# Side-chain replacements in a nanobody against a pentapeptide repeat protein

The target is a pentapeptide repeat-containing protein from Hyphomicrobiales: MTQAARGETRREFRIDLSGTFIRRTDLSNADLEGADLRGADCAFVNFRGANLRDAMLDGTNLKGADLTGVRNLTRAQIARAIIDDQTILPSALAE

The starting nanobody, numbered sequentially along its chain, is: QVQLQESGGGLVQPGGSLRLSCAASGSLFYALLQGWYRQTPGNQRELVATITSRGLRIYADSLKGRFTISRENAENTVYLQMNSLKPEDTAIYYCKYRYRGGSGGRIDYWGQGTQVTVSS

Predicted starting complex, target first:
Amino acid sequence: MTQAARGETRREFRIDLSGTFIRRTDLSNADLEGADLRGADCAFVNFRGANLRDAMLDGTNLKGADLTGVRNLTRAQIARAIIDDQTILPSALAE
Amino acid sequence: QVQLQESGGGLVQPGGSLRLSCAASGSLFYALLQGWYRQTPGNQRELVATITSRGLRIYADSLKGRFTISRENAENTVYLQMNSLKPEDTAIYYCKYRYRGGSGGRIDYWGQGTQVTVSS
Repeated sequence: MTQAARGETRREFRIDLSGTFIRRTDLSNADLEGADLRGADCAFVNFRGANLRDAMLDGTNLKGADLTGVRNLTRAQIARAIIDDQTILPSALAE
Repeated sequence: QVQLQESGGGLVQPGGSLRLSCAASGSLFYALLQGWYRQTPGNQRELVATITSRGLRIYADSLKGRFTISRENAENTVYLQMNSLKPEDTAIYYCKYRYRGGSGGRIDYWGQGTQVTVSS
């Protein structure tokens, strides 16, 4: 168990991947609820089955990313991200 | 002022193993994000593995389960166990730590890099 800085616990910190270069990684089935992905480079990331409830996607590069089966993702969230014709959207958000 | 010291690199034969370590000094806080990147001549620095504050581990697809990131939080040290090494793994390996900055910002620190060379 690790201590958080100065009166905070590690459990209080959201997953902070903001601005990181994590393209071409496997995040399948990951619990990313509330994760900060703003500005991250997630091109060609495997998100299959991941939980993206309340994840922050402002400016997230999702070009070519595979979002098949992603749970709890809303149109509002994806609208803030960068997608292209290679991005695979979960069926609930396709068309 | 945070300083990162990598160790554990070197020359190894194909199929061998190495364990990289990265120790942080100069901070009273736990890092928000810790990870390893690598770079070969002529190529962009690429993610190898990262571990988040909540213990989620993220690996480059190309590693096929050969590498494991782990953390000894009390020692503020992160490790990369590299097994079944291939010549393609030859690179300079850099550790990165992210800390909370003032006013809600983030500060990323990088190590100086450690050479891993896989050759017969």

All structures and effects on binding are computed, and none is measured by experiment.

## CDR1 and CDR2 at the target's N-terminal region

Introducing Tyr30→Gly/Thr52→Phe into the starting binder, the initial baseline, sharply lowers its predicted affinity. Originally, Tyr30 in CDR1 lies against target Thr2, Gln3, Ala4 and Arg10, and Thr52 in CDR2 touches target Ile15. The variant cannot be placed reliably on the target. Losing the tyrosine ring or crowding Ile15 with phenylalanine could each be responsible.

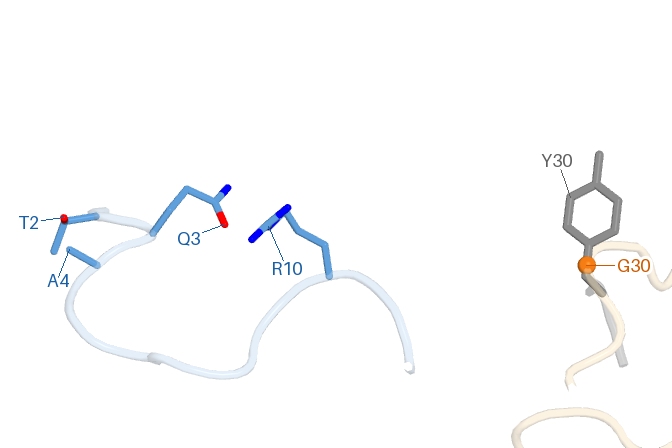
Tyr30→Gly is shown with the old side chain gray, the new residue orange, and target Thr2, Gln3, Ala4 and Arg10 blue. Only one of the repeated predictions is pictured each time, with dashes for its possible hydrogen bonds; the description keeps to bonds found in a majority of the models.

Predicted binding after Tyr30→Asn/Ile58→Val is greatly reduced. Asparagine keeps none of the tyrosine's contacts. In CDR2, the shorter valine still meets target Thr25 and Leu27 but no longer reaches Leu17. Binder Leu32 and Leu33 also part from target Phe13 and Leu17, respectively, suggesting looser hydrophobic packing.

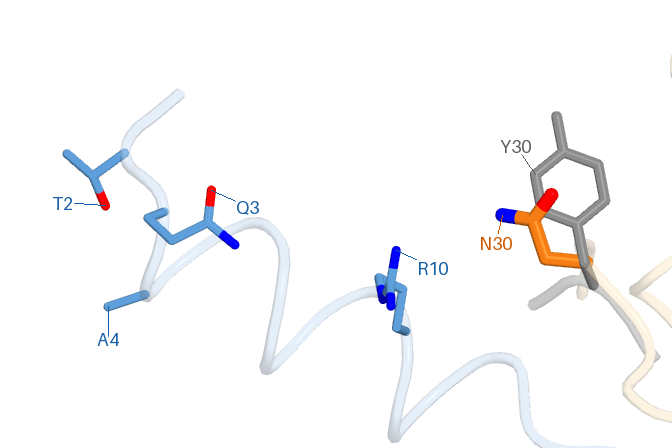
Tyr30→Asn is shown beside target Thr2, Gln3, Ala4 and Arg10.

The Leu32→Tyr/Thr52→Trp variant, modelled with the target, appears to be a much weaker binder. In the baseline, Leu32 in CDR1 rests on target Phe13, and Thr52 on target Ile15. No dependable complex emerges with the larger aromatics, perhaps because one or both lack room.

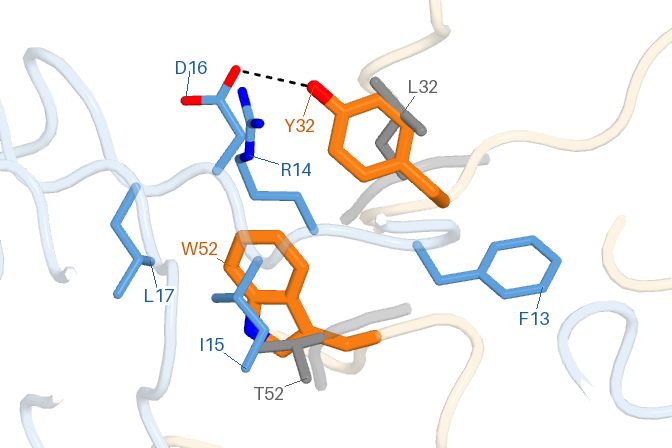
Leu32→Tyr/Thr52→Trp is shown along target residues Phe13 to Leu17.

Bearing Ala31→Ile/Arg54→Gln, the binder is predicted to bind more strongly. CDR1 position 31 loses its backbone hydrogen bond to target Arg10. In CDR2, glutamine stays against target Ile15 and hydrogen-bonds to the target backbone at Arg14, whereas arginine bonds at Arg11 and Phe13. Binder Leu32 gains contact with target Asp16, and binder Leu56 with target Leu27. Removing a positive charge beside this arginine-rich stretch may help, although neither replacement is tested alone. Both enter the baseline.

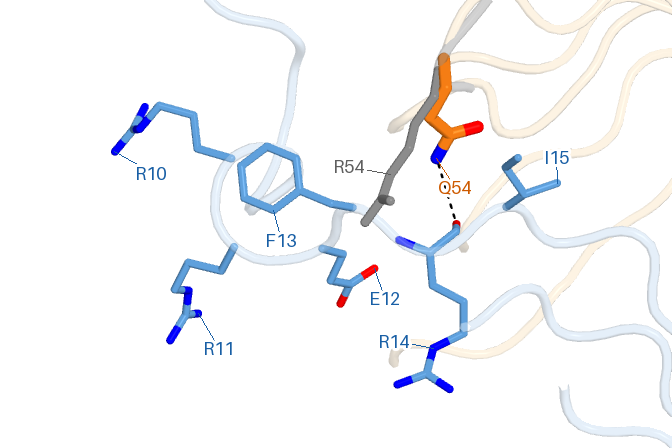
Arg54→Gln is shown along target residues Arg10 to Ile15.

## CDR3 and the patch around target Leu27

Introduced into this baseline, Gly101→Asp/Ser103→Gly produces essentially no change in computed binding. Neither CDR3 position engages the target consistently before or after, which probably explains the tolerance. The replacements are not retained.

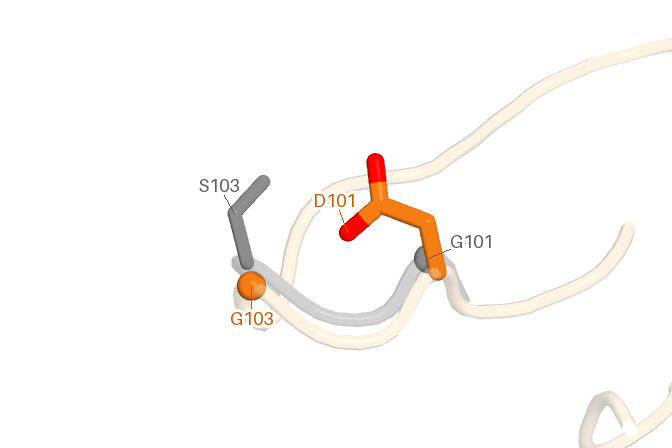
Gly101→Asp/Ser103→Gly is shown with no target residue near enough to draw.

Introducing Tyr30→His/Ile58→Leu greatly lowers predicted affinity. Tyr30 has no persistent contact in this baseline, and histidine adds none. Leu58 keeps target Thr25 and Leu27 but exchanges Leu17 for Ile22. Since leucine and isoleucine are equal in size, the position of the branch may matter here.

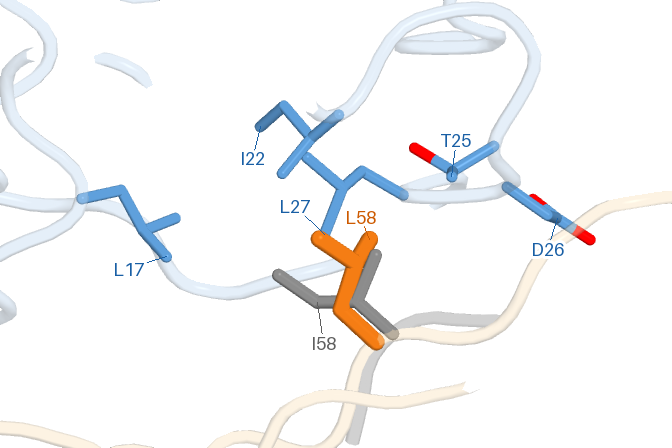
Ile58→Leu is shown among target Leu17, Ile22, Thr25, Asp26 and Leu27.

Modelled binding after Tyr30→Trp/Ile58→Leu is much reduced. Tryptophan finds a new contact with target Glu12, while Leu58 touches target Ile22 and Leu27 and loses Leu17 and Thr25. The shared leucine is a plausible cause in this design and the previous one, but both also remove binder Tyr30.

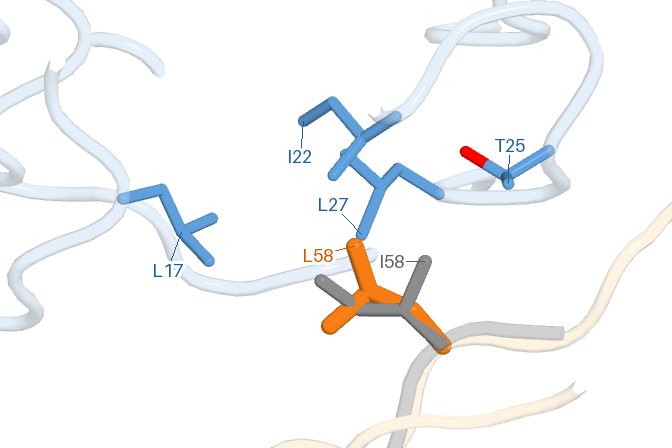
Ile58→Leu is shown with target Leu17, Ile22, Thr25 and Leu27.

## The surface around target Ile15 and Asp16

The Thr52→Pro/Gln54→Tyr variant is modelled as a far weaker binder. Both baseline residues touch target Ile15, and Gln54 bonds to the backbone of target Arg14. The variant's placement is too uncertain to assign contacts. Proline may distort CDR2, or tyrosine may fit poorly in the glutamine's place.

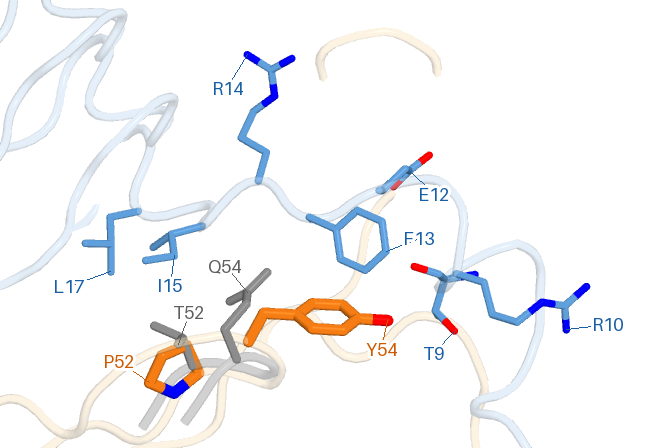
Thr52→Pro/Gln54→Tyr is overlaid on the baseline pose near target Phe13, Arg14, Ile15 and Leu17.

Bearing Leu56→Phe/Arg100→Phe, the binder is expected to bind much less strongly. In the baseline, Leu56 in CDR2 lies against target Ile15 and Leu27, and Arg100 in CDR3 against target Glu12. The variant settles into no reliable arrangement. A rigid ring might crowd the first site, and at the second it removes a positive charge beside an acidic residue.

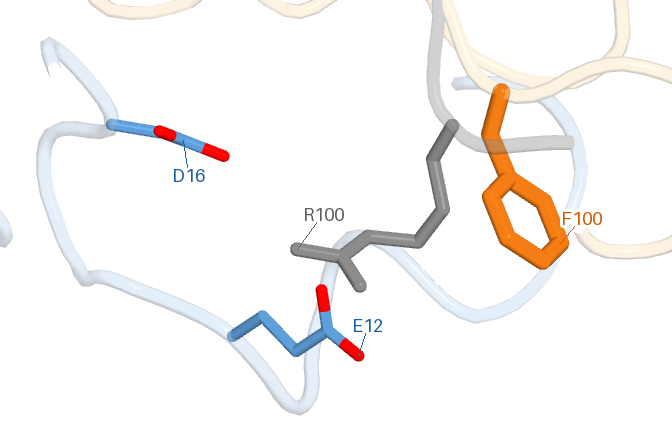
Arg100→Phe is overlaid on the baseline pose beside target Glu12 and Asp16.

Introduced into the baseline, Gln54→Asp/Arg98→Ser produces a loss in predicted binding. Arg98 in CDR3 forms a salt bridge with target Asp16 and hydrogen-bonds to target Ser18, and the short serine does neither. Asp54 still touches target Ile15 but trades the backbone bond at Arg14 for a salt bridge with target Arg11. The binder shifts, and its Lys64 pairs with target Asp26. These new charge pairs apparently fail to make up the loss.

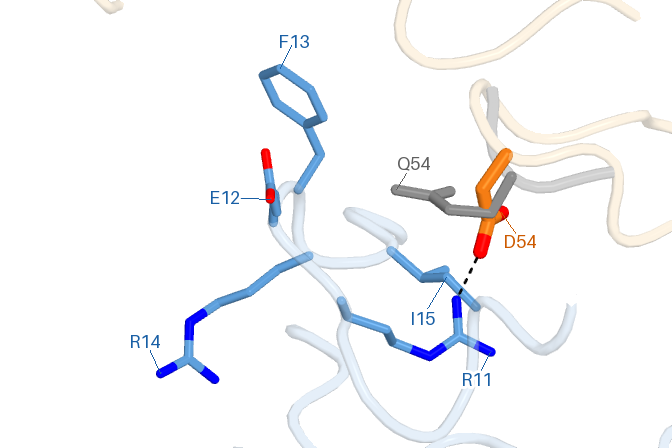
Gln54→Asp is shown along target residues Arg11 to Ile15.

Introducing Leu28→Ala/Thr52→Asp steeply lowers computed affinity. CDR1 position 28 makes no lasting contact in either form. Asp52 remains against target Ile15, placing a charge on a nonpolar side chain, which is probably costly. Binder Gln54 also loses its hold on target Arg14 and Ile15.

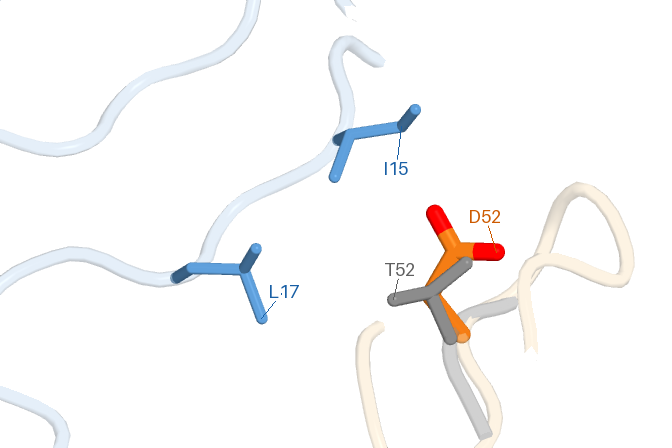
Thr52→Asp is shown beside target Ile15 and Leu17.

Predicted binding after Leu32→Arg/Leu56→Arg is severely reduced. In the baseline, Leu32 touches target Asp16, and Leu56 touches target Ile15 and Leu27. Arginine might in principle pair with Asp16, but no trustworthy complex is obtained. Long, charged side chains probably suit this largely hydrophobic surface poorly.

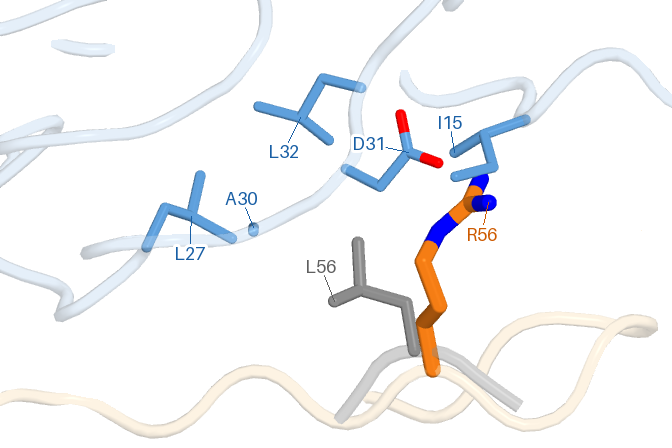
Leu56→Arg is overlaid on the baseline pose near target Ile15, Leu27, Ala30, Asp31 and Leu32.

The Leu28→Phe/Gln54→Asp variant, as modelled, seems a much weaker binder. Phe28, like the leucine, has no stable target partner. Asp54 keeps target Ile15 but loses the backbone bond at Arg14, this time without gaining a salt bridge. The backbone bond between binder Tyr59 and target Asp26 also disappears. Both Asp54 designs are consistent with a preference for a hydrogen-bond donor at this position.

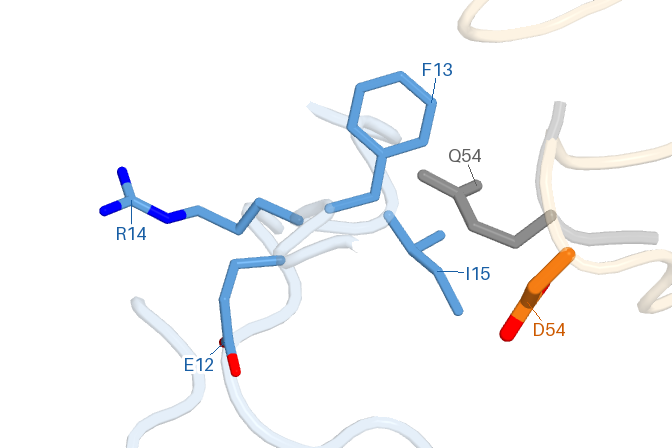
Gln54→Asp is shown with target Glu12, Phe13, Arg14 and Ile15.

## Contacts with target Phe13 and Leu17

Bearing Ser53→Asn/Gly102→Arg, the binder is predicted to bind more strongly. Ser53 in CDR2 has no regular contact, whereas the longer asparagine hydrogen-bonds to the backbone of target Phe13. CDR3 position 102 remains unengaged. Binder Arg98 gains a bond to the backbone of target Asp16, binder Leu56 moves from target Leu27 to Ala30, and binder Gln54 releases target Arg14. The asparagine offers the more direct explanation, but its effect is not isolated. Both replacements join the baseline.

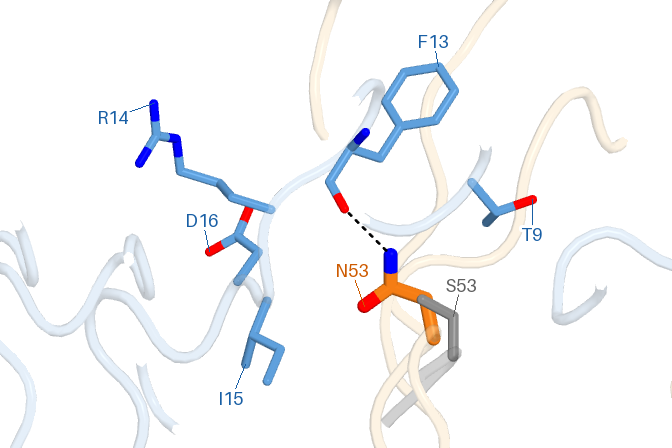
Ser53→Asn is shown near target Thr9 and Phe13 to Asp16.

Introduced into the updated baseline, Leu32→Ile/Ile58→Leu produces a large loss in computed binding. Position 32 moves from target Phe13 to Asp16, and Leu58 gives up target Leu17 and Thr25 for Ile22. Binder Tyr30, Leu33 and Thr52 separate from target Phe13, Leu17 and Ile15, respectively. Altered branching alone thus appears to unsettle much of the hydrophobic surface.

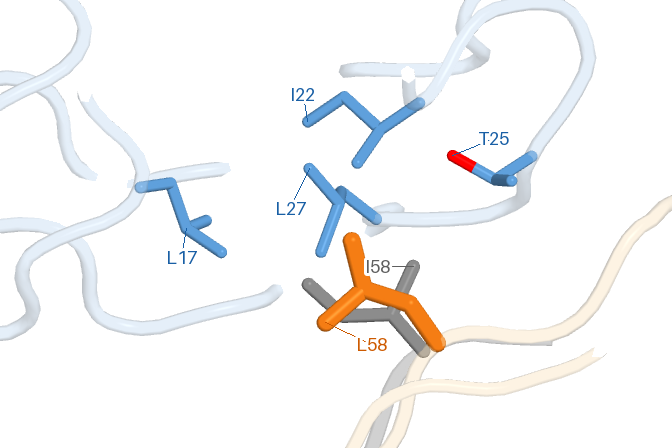
Ile58→Leu is shown amid target Leu17, Ile22, Thr25 and Leu27.

Introducing Ile31→Val/Ile58→Val greatly lowers predicted affinity. Position 31 has no sustained contact either way, while Val58 keeps target Thr25 and Leu27 but again falls short of Leu17. Every design that replaces Ile58 loses this contact and fares much worse, which suggests that it matters, although each carries a second replacement.

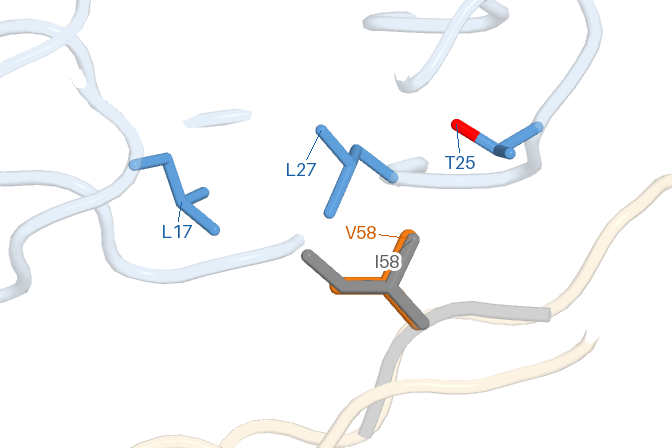
Ile58→Val is shown with target Leu17, Thr25 and Leu27.

## The complete interface

The best design carries Ala31→Ile/Ser53→Asn/Arg54→Gln/Gly102→Arg. Its interface is modelled with confidence, and it is predicted to bind far better than the starting nanobody.

Its sequence is: QVQLQESGGGLVQPGGSLRLSCAASGSLFYILLQGWYRQTPGNQRELVATITNQGLRIYADSLKGRFTISRENAENTVYLQMNSLKPEDTAIYYCKYRYRGRSGGRIDYWGQGTQVTVSS

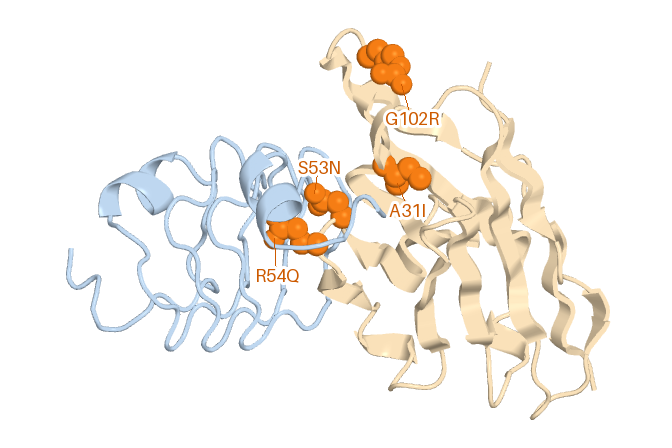
The whole final complex is shown with the target pale blue, the binder pale orange and the side chains that differ from the start as orange spheres.

The predictions favor a binder that fits the target's hydrophobic loop residues closely. Binder Tyr30, Leu32 and Arg100 cover target Phe13, and the small, neutral Thr52 meets target Ile15. Binder Leu33, Leu47 and Leu56 rest on target Leu17, Ile22 and Ala30, respectively. Binder position 58 appears to need isoleucine, which spans target Leu17, Thr25 and Leu27.

Around this packing, the favored polar groups are neutral amides at binder positions 53 and 54, both bonded to the backbone of target Phe13 in the final model, and arginines at 98 and 106, which engage target Asp16 and Ser18. Binder Asp61, in the framework, adds hydrogen bonds to the target backbone at Arg24 and Asp26.

Because all replacements come in pairs, the choices to avoid are inferred. In the binder, the predictions argue against aromatics, proline or aspartate at 52, aspartate at 54, leucine or valine at 58, and larger or charged residues at 32 and 56. They also disfavor removing Tyr30 or Arg98.